# An antibody Fv against a CoA-binding protein from Sarcina

A helical glutamate, met by both antibody chains, marked this site on the Sarcina CoA-binding protein. None of these antibodies was made or assayed, so every structure and binding outcome is a prediction.

Target: MNITDVLRQEKNWVIIGDTSNPEKYANKIYNEFKRLGYNIISINPYDKDCKFKNLSNIPKEITAIDFCVNVTKGLDILKQYKNENIKYLLAQPGARSLQLEQYCIENNILYLEDCALVQLKNL

Starting Fv: VH: EVQLVESGGGLVQPGGSLRLSCAASGYTFDDYSHHWVRQAPGKGLEWVGMISLDFDRIRFNPNFKDRFTISADTSKNTAYLQMNSLRAEDTAVYYCATISLKSYSDIYWGQGTLVTVSS VL: DIQMTQSPSSLSASVGDRVTITCKSSQSVTYSSTGRTYLAWYQQKPGKAPKLLIYWASNLQSGVPSRFSGSGSGTDFTLTISSLQPEDFATYYCQQSYSLPFTFGQGTKVEIK

This is the structural model for those sequences.
Amino acid sequence: MNITDVLRQEKNWVIIGDTSNPEKYANKIYNEFKRLGYNIISINPYDKDCKFKNLSNIPKEITAIDFCVNVTKGLDILKQYKNENIKYLLAQPGARSLQLEQYCIENNILYLEDCALVQLKNL
Amino acid sequence: EVQLVESGGGLVQPGGSLRLSCAASGYTFDDYSHHWVRQAPGKGLEWVGMISLDFDRIRFNPNFKDRFTISADTSKNTAYLQMNSLRAEDTAVYYCATISLKSYSDIYWGQGTLVTVSS
Amino acid sequence: DIQMTQSPSSLSASVGDRVTITCKSSQSVTYSSTGRTYLAWYQQKPGKAPKLLIYWASNLQSGVPSRFSGSGSGTDFTLTISSLQPEDFATYYCQQSYSLPFTFGQGTKVEIK
Repeated sequence: MNITDVLRQEKNWVIIGDTSNPEKYANKIYNEFKRLGYNIISINPYDKDCKFKNLSNIPKEITAIDFCVNVTKGLDILKQYKNENIKYLLAQPGARSLQLEQYCIENNILYLEDCALVQLKNL
Repeated sequence: EVQLVESGGGLVQPGGSLRLSCAASGYTFDDYSHHWVRQAPGKGLEWVGMISLDFDRIRFNPNFKDRFTISADTSKNTAYLQMNSLRAEDTAVYYCATISLKSYSDIYWGQGTLVTVSS
Repeated sequence: DIQMTQSPSSLSASVGDRVTITCKSSQSVTYSSTGRTYLAWYQQKPGKAPKLLIYWASNLQSGVPSRFSGSGSGTDFTLTISSLQPEDFATYYCQQSYSLPFTFGQGTKVEIK
């Protein structure tokens, strides 16, 4: 299964990254998800006013993660996730690692490496 | 330098319980996932489950999840397999294995401990 | 669960022979986005723990002789021993670590003949 299939199938996403900074790709990805009508929420470790602080309190319908944060900080956030509703994780450039891939394997999450912004614009 | 030593095996009656230990040395315990694999006499290998301390995860082969539990004590660098409601088909050599959470090619196995479930 | 099927179940061979063991998975164990194949080969001698030979389908583990090689992707995999040595008489297992539960093939016993 590739990212195009996942983007057509899954409509309920969380993006982990600096979505409050207009100069960051996380912001651009968030806005593109919104423009295309996805149910997108954010976890922004750089914004203390963010509605969702961690994965424990996100809506149960969320099934996919756009991972757009450095691996160390992102893995700390992922360690807090205890339910099994997440099925997919899309890792952005600079946010990829073997550790993240293995975390996904251990949690029955399909790990994908692709550029979310490019793929969303080409739907 | 890396050593894994299993202990706690032995003879137990059906319905009984046994706790296996895997004492580790020669690496940073929390940087590795710790796995239990068993092998019945004359049979192949079967993955039982794992604990990943850095990821805070415990996972089981579904065949075992209601009867077995996995834990660890980081102050003793030891992983545990608690086996309950033992059956004759649980007779096996139980191995512990450890896998680096950073490289995943860095894999070590213990010598195994024999569990015999017999009346 | 991903089923791993090895062939043959056993074989007899002489020192110096080329030996080929196959392993087939019930579904792909290759991550399409990364190209990484989560397939390992283990050697096991009687009374001993398994020893890792090959990881990621074709990567030779440190300290393993170069006569061992692995190949394949997707669902079909091969372990080759190019010139069998006396110490290679053992049972060989393939194992997938693509998804939980991790599963092993049933094993292939290589015997001296």

Numbering runs sequentially along each chain, and residues not marked heavy or light belong to the target. The glutamate was Glu106. At the start, CDR-H2 covered it along with Lys79, Lys82, Tyr103 and Asn107, while CDR-L1 reached from Glu101 to the Tyr111–Glu113 strand. Each mutant was built on, and compared with, the incumbent, the best design so far.

## 1. Heavy S33A + heavy D56T + light T34L

Heavy Ser33 grazed Glu106, heavy Asp56 formed a salt bridge with Lys82, and light Thr34 lay against Tyr111 and Glu113. The mutant was predicted to bind worse. Heavy Ala33 and light Leu34 kept those contacts, but heavy Thr56 found no steady partner, making the lost charge pair a plausible cause.

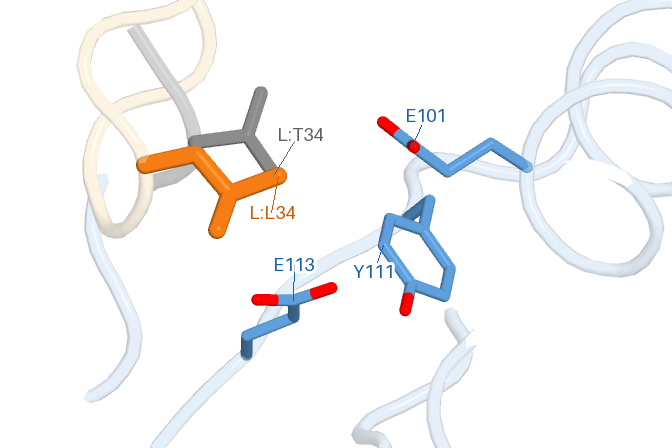
Light T34L beside target Glu101, Tyr111 and Glu113, with the old side chain gray, the new one orange and target residues blue. Here and below, any dashes link polar atoms that lie close in one sampled model; the text counts only contacts that most of the models share.

## 2. Light Y31H

Light Tyr31 rested on Ile105 and Tyr111. Predicted binding was about the same, and the incumbent stayed. The smaller histidine ring kept only Tyr111, suggesting that the Ile105 contact was dispensable.

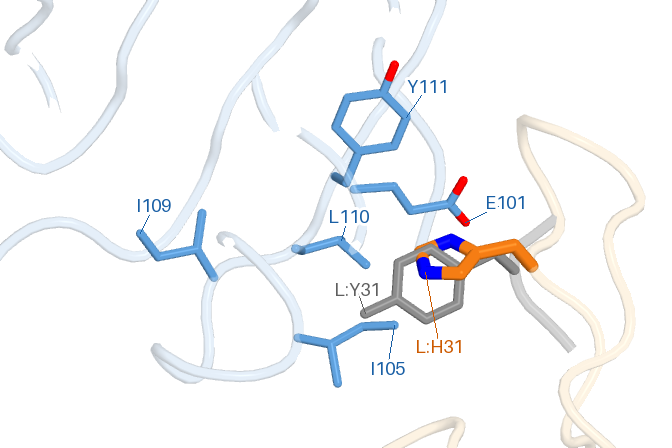
Light Y31H with target Glu101, Ile105 and Tyr111.

## 3. Heavy F55I + light S33G + light L100F

Heavy Phe55 covered Tyr103 and Glu106, light Ser33 met Leu112 and hydrogen-bonded to the Glu113 backbone, and light Leu100 touched Glu106. Predicted binding was far weaker. The complex could not be placed reliably, so contacts cannot show which edit was responsible.

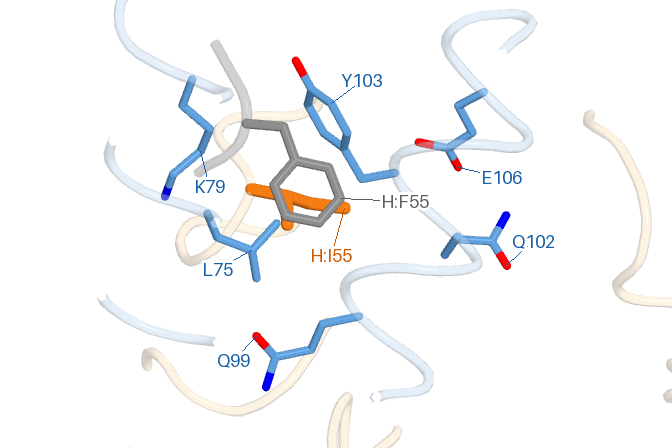
Heavy F55I with target Lys79, Tyr103 and Glu106.

## 4. Heavy S52T

Heavy Ser52 only brushed Glu106. The edit left predicted binding essentially unchanged and was dropped. Threonine made the same marginal contact, its extra methyl apparently adding little.

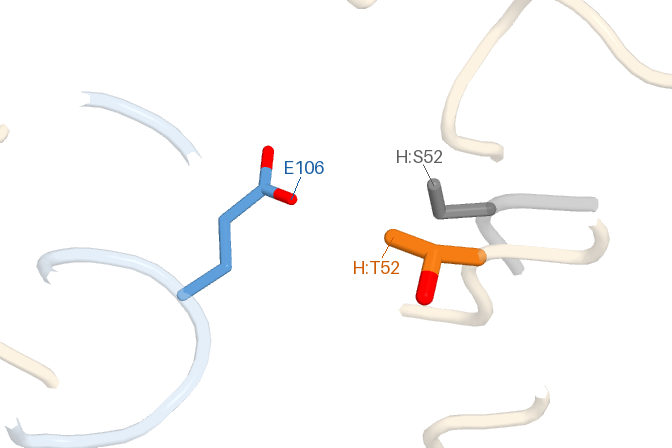
Heavy S52T beside target Glu106.

## 5. Heavy K102R + light S32V

Heavy Lys102 skimmed Leu98 and Gln99, and light Ser32 skimmed Met1. Predicted binding held level, and neither edit was kept. Arginine stayed peripheral and valine had no steady contact, so probably little was at stake.

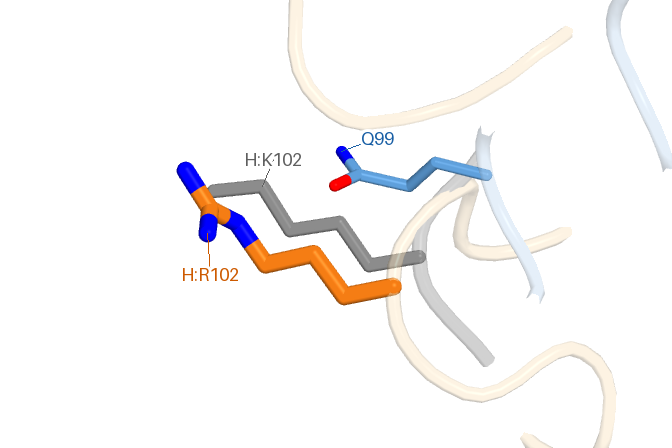
Heavy K102R near target Gln99.

## 6. Heavy S103D + light S33N

Heavy Ser103 grazed Leu98, while light Ser33 engaged Leu112 and Glu113. This pair was predicted to bind worse. The aspartate made no lasting contact, and the asparagine kept Leu112 but lost the Glu113 backbone hydrogen bond. Serine's short hydroxyl may fit that strand better, though neither edit was tried alone.

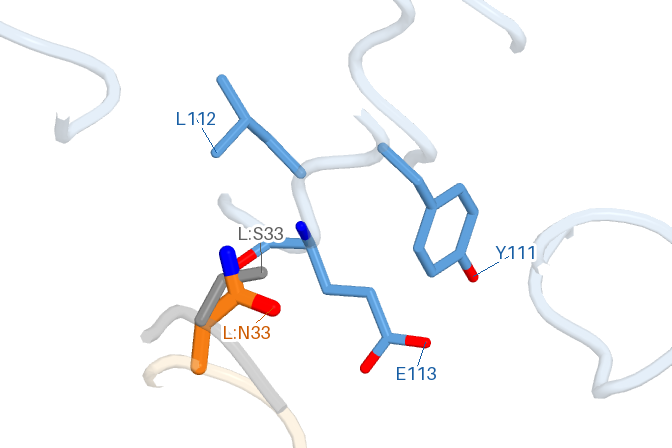
Light S33N with target Tyr111, Leu112 and Glu113.

## 7. Heavy S52T + heavy F55I + heavy L101T

Heavy Ser52 brushed Glu106, heavy Phe55 covered Tyr103 and Glu106, and heavy Leu101 grazed Gln99 and Glu106. Predicted binding was stronger, and this mutant became the incumbent.

Heavy Thr52 now lay against Glu106 and hydrogen-bonded to it, heavy Ile55 met Lys79 and Tyr103, and heavy Thr101 just reached Gln99. Heavy Asp54 lost its salt bridge to Lys79. Since S52T alone had been neutral, the accompanying edits may have let its hydroxyl reach the carboxylate.

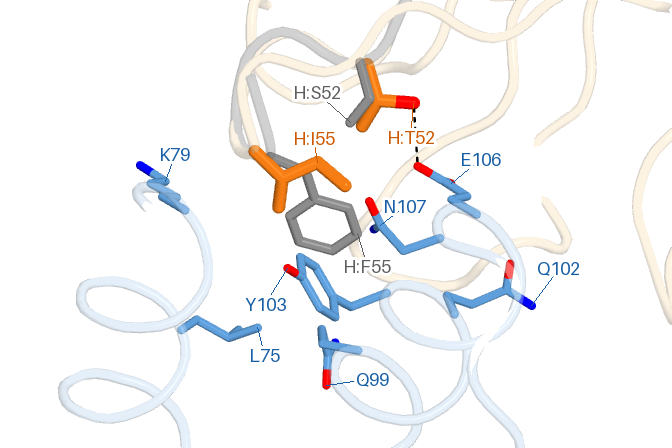
Heavy F55I and heavy S52T with target Lys79, Tyr103 and Glu106.

## 8. Light Y31H

In the new incumbent, light Tyr31 lay against Glu101 and Ile105. The mutant was predicted to bind better and took over. Histidine contacted Glu101 and Tyr111 and hydrogen-bonded to the Tyr111 backbone. That bond, absent in mutant 2, may explain why the same edit helped in this background.

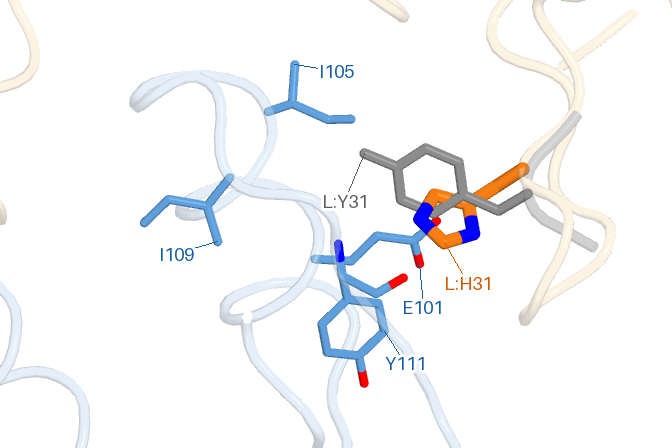
Light Y31H with target Glu101, Ile105 and Tyr111.

## 9. Heavy T101L

Heavy Thr101 had only a glancing contact with Gln99. Restoring leucine weakened predicted binding, so threonine stayed. Leucine touched Gln99 just as lightly, but heavy Thr52 lost its packing with Glu106 and heavy Arg57 its bond to the Lys79 backbone, although the heavy Asp54 salt bridge returned. The effect seemed indirect, perhaps through loop positioning.

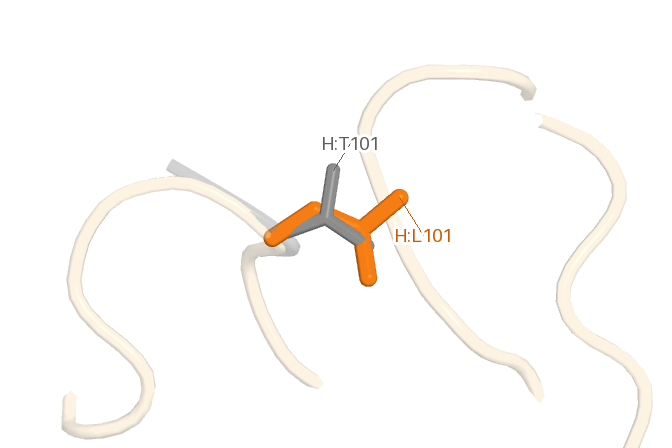
Heavy T101L, with no target residue near enough to be drawn.

## 10. Light F102Y

Light Phe102 sat against Ile105. Predicted binding hardly moved, and the edit was set aside. Tyrosine traded that nonpolar contact for a hydrogen bond to Gln102, apparently an even exchange.

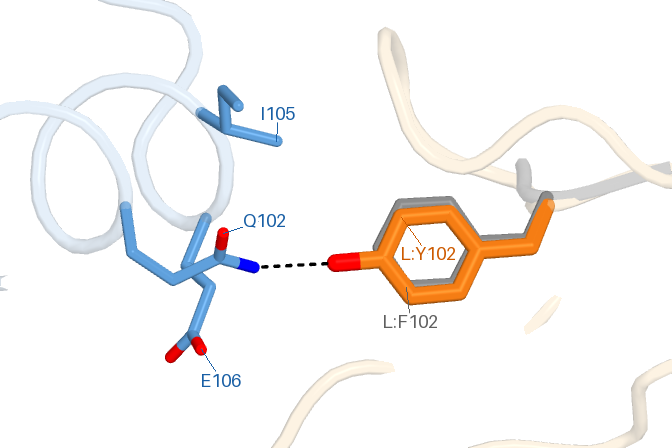
Light F102Y with target Gln102, Ile105 and Glu106.

## 11. Heavy D54L + heavy I55F

Heavy Asp54 by now only grazed Lys79, and heavy Ile55 rested on Tyr103. Together the edits strengthened predicted binding, giving a new incumbent.

Heavy Leu54 settled against Gln99, and the restored heavy Phe55 spread across Leu75, Gln102, Tyr103 and Glu106. Heavy Thr101 gained a backbone hydrogen bond to Gln99 as heavy Lys102 lost one. Broader nonpolar coverage of the helices probably helped, but the credit cannot be divided between the edits.

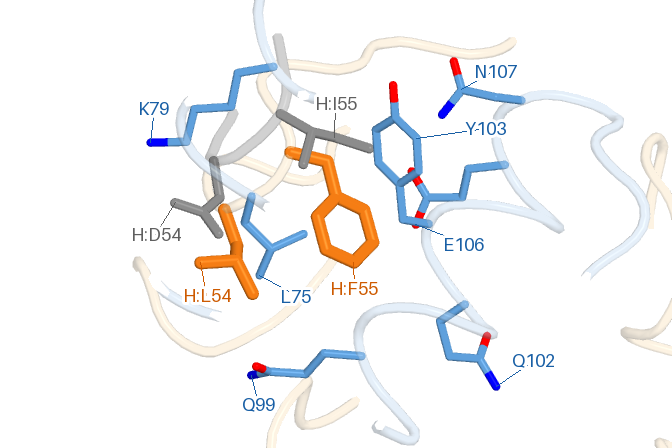
Heavy I55F and heavy D54L with target Leu75, Gln99, Gln102, Tyr103 and Glu106.

## 12. Heavy T101L + heavy Y104P

Heavy Thr101 made a backbone hydrogen bond to Gln99, and heavy Tyr104 covered Leu98, Gln99 and Gln102. The mutant was predicted to bind about as well and was not adopted. Leucine only skimmed those residues, and proline had no steady contact. Heavy Lys102 moved against Gln99, but the contacts do not explain why the losses cost so little.

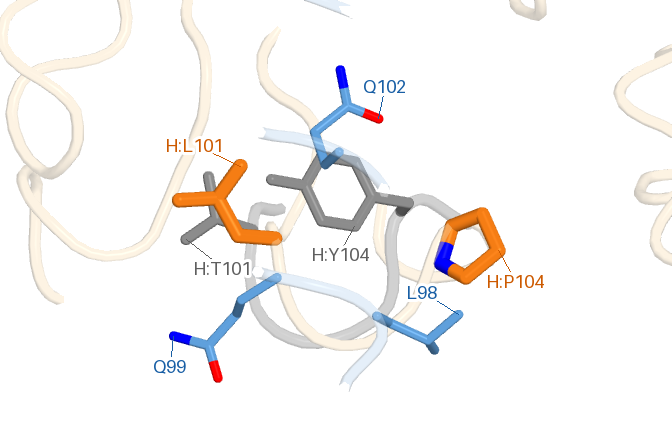
Heavy Y104P and heavy T101L with target Leu98, Gln99 and Gln102.

## 13. Heavy F55W + light S32W

Heavy Phe55 spanned Leu75, Gln102, Tyr103 and Glu106, whereas light Ser32 had no stable partner. Predicted binding was similar, so the incumbent remained. Heavy Trp55 exchanged Leu75 for Gln99 and hydrogen-bonded to Glu106, and light Trp32 reached Met1, Asn2, Leu110 and Leu112. Losing the heavy Asp56–Lys82 salt bridge and the heavy Arg57–Tyr103 hydrogen bond may have offset these gains.

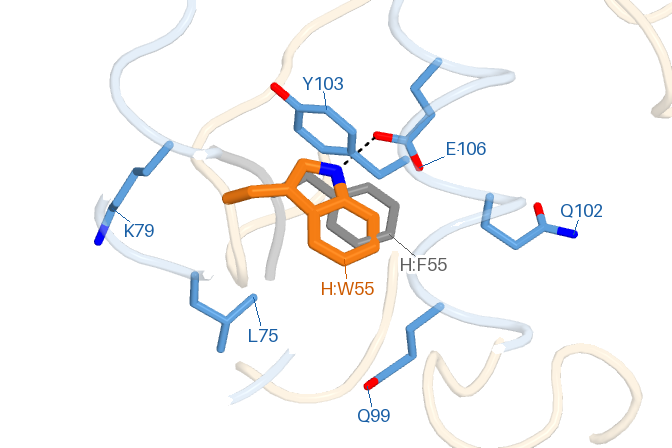
Heavy F55W with target Leu75, Gln99, Gln102, Tyr103 and Glu106.

## 14. Heavy L54N + light T34N + light F102L

Heavy Leu54 touched Gln99, and light Phe102 touched Ile105. Light Thr34 hydrogen-bonded to Glu101 and lay against Tyr111 and Glu113. Predicted binding came out weaker. Light Asn34 bonded to both glutamates but left Tyr111, heavy Asn54 only brushed the target, and light Leu102 lost hold of Ile105. The added polar bond apparently could not repay the combined loss of packing.

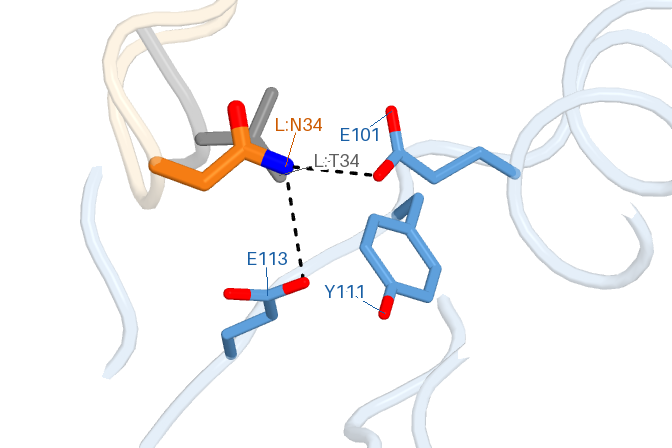
Light T34N with target Glu101, Tyr111 and Glu113.

## 15. Heavy Y104I

Heavy Tyr104 lay over Leu98, Gln99 and Gln102. Predicted binding showed no real change, and tyrosine was retained. Isoleucine made only faint contact, while heavy Thr101 and heavy Lys102 rearranged around Gln99. As in mutant 12, the ring seemed dispensable.

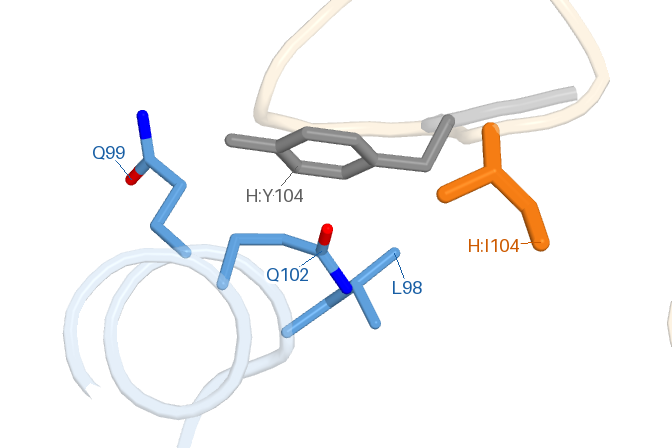
Heavy Y104I with target Leu98, Gln99 and Gln102.

## The best design and what the target wants

Mutant 11 was the best overall, predicted to bind far better than the start, with a confidently modelled interface. Its net edits were heavy S52T + heavy D54L + heavy L101T + light Y31H.

Final Fv: VH: EVQLVESGGGLVQPGGSLRLSCAASGYTFDDYSHHWVRQAPGKGLEWVGMITLLFDRIRFNPNFKDRFTISADTSKNTAYLQMNSLRAEDTAVYYCATISTKSYSDIYWGQGTLVTVSS VL: DIQMTQSPSSLSASVGDRVTITCKSSQSVTHSSTGRTYLAWYQQKPGKAPKLLIYWASNLQSGVPSRFSGSGSGTDFTLTISSLQPEDFATYYCQQSYSLPFTFGQGTKVEIK

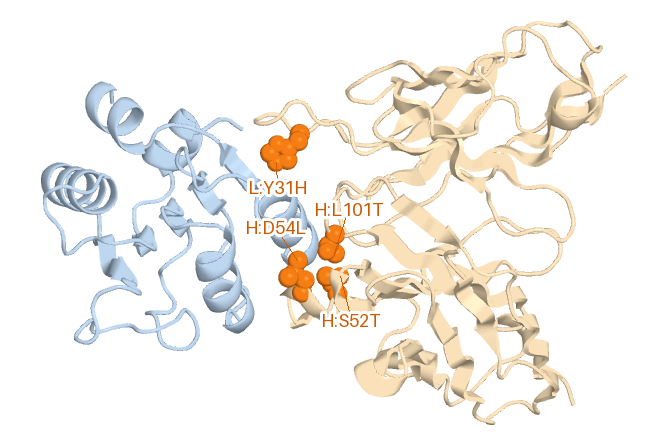
The final complex, with the target pale blue, the Fv pale orange and side chains that differ from the start as orange spheres.

On the helices, the predictions favored threonine at heavy 52 to bond with Glu106, alongside leucine at heavy 54 and phenylalanine at heavy 55 to cover Gln99, Leu75 and Tyr103. Threonine at heavy 101 beat leucine when compared alone. Heavy Asp56 supplied the charge partner for Lys82. Heavy Arg57 and heavy Arg59 bonded to Asn107 and exposed backbone, and light Arg36 paired with Glu101, though these arginines were never varied.

Along the strand, the predictions favored compact hydrogen-bonding side chains: histidine at light 31, once the heavy-chain edits were in place, serine at light 33 and threonine at light 34. Either phenylalanine or tyrosine served at light 102, and heavy 102, heavy 104 and light 32 appeared tolerant.

The predictions argued against removing the charge at heavy 56, replacing light Ser33 or Thr34, and losing the ring at light 102, although each warning came from combined edits. Extra bulk at heavy 55 and light 32 added contacts without strengthening predicted binding.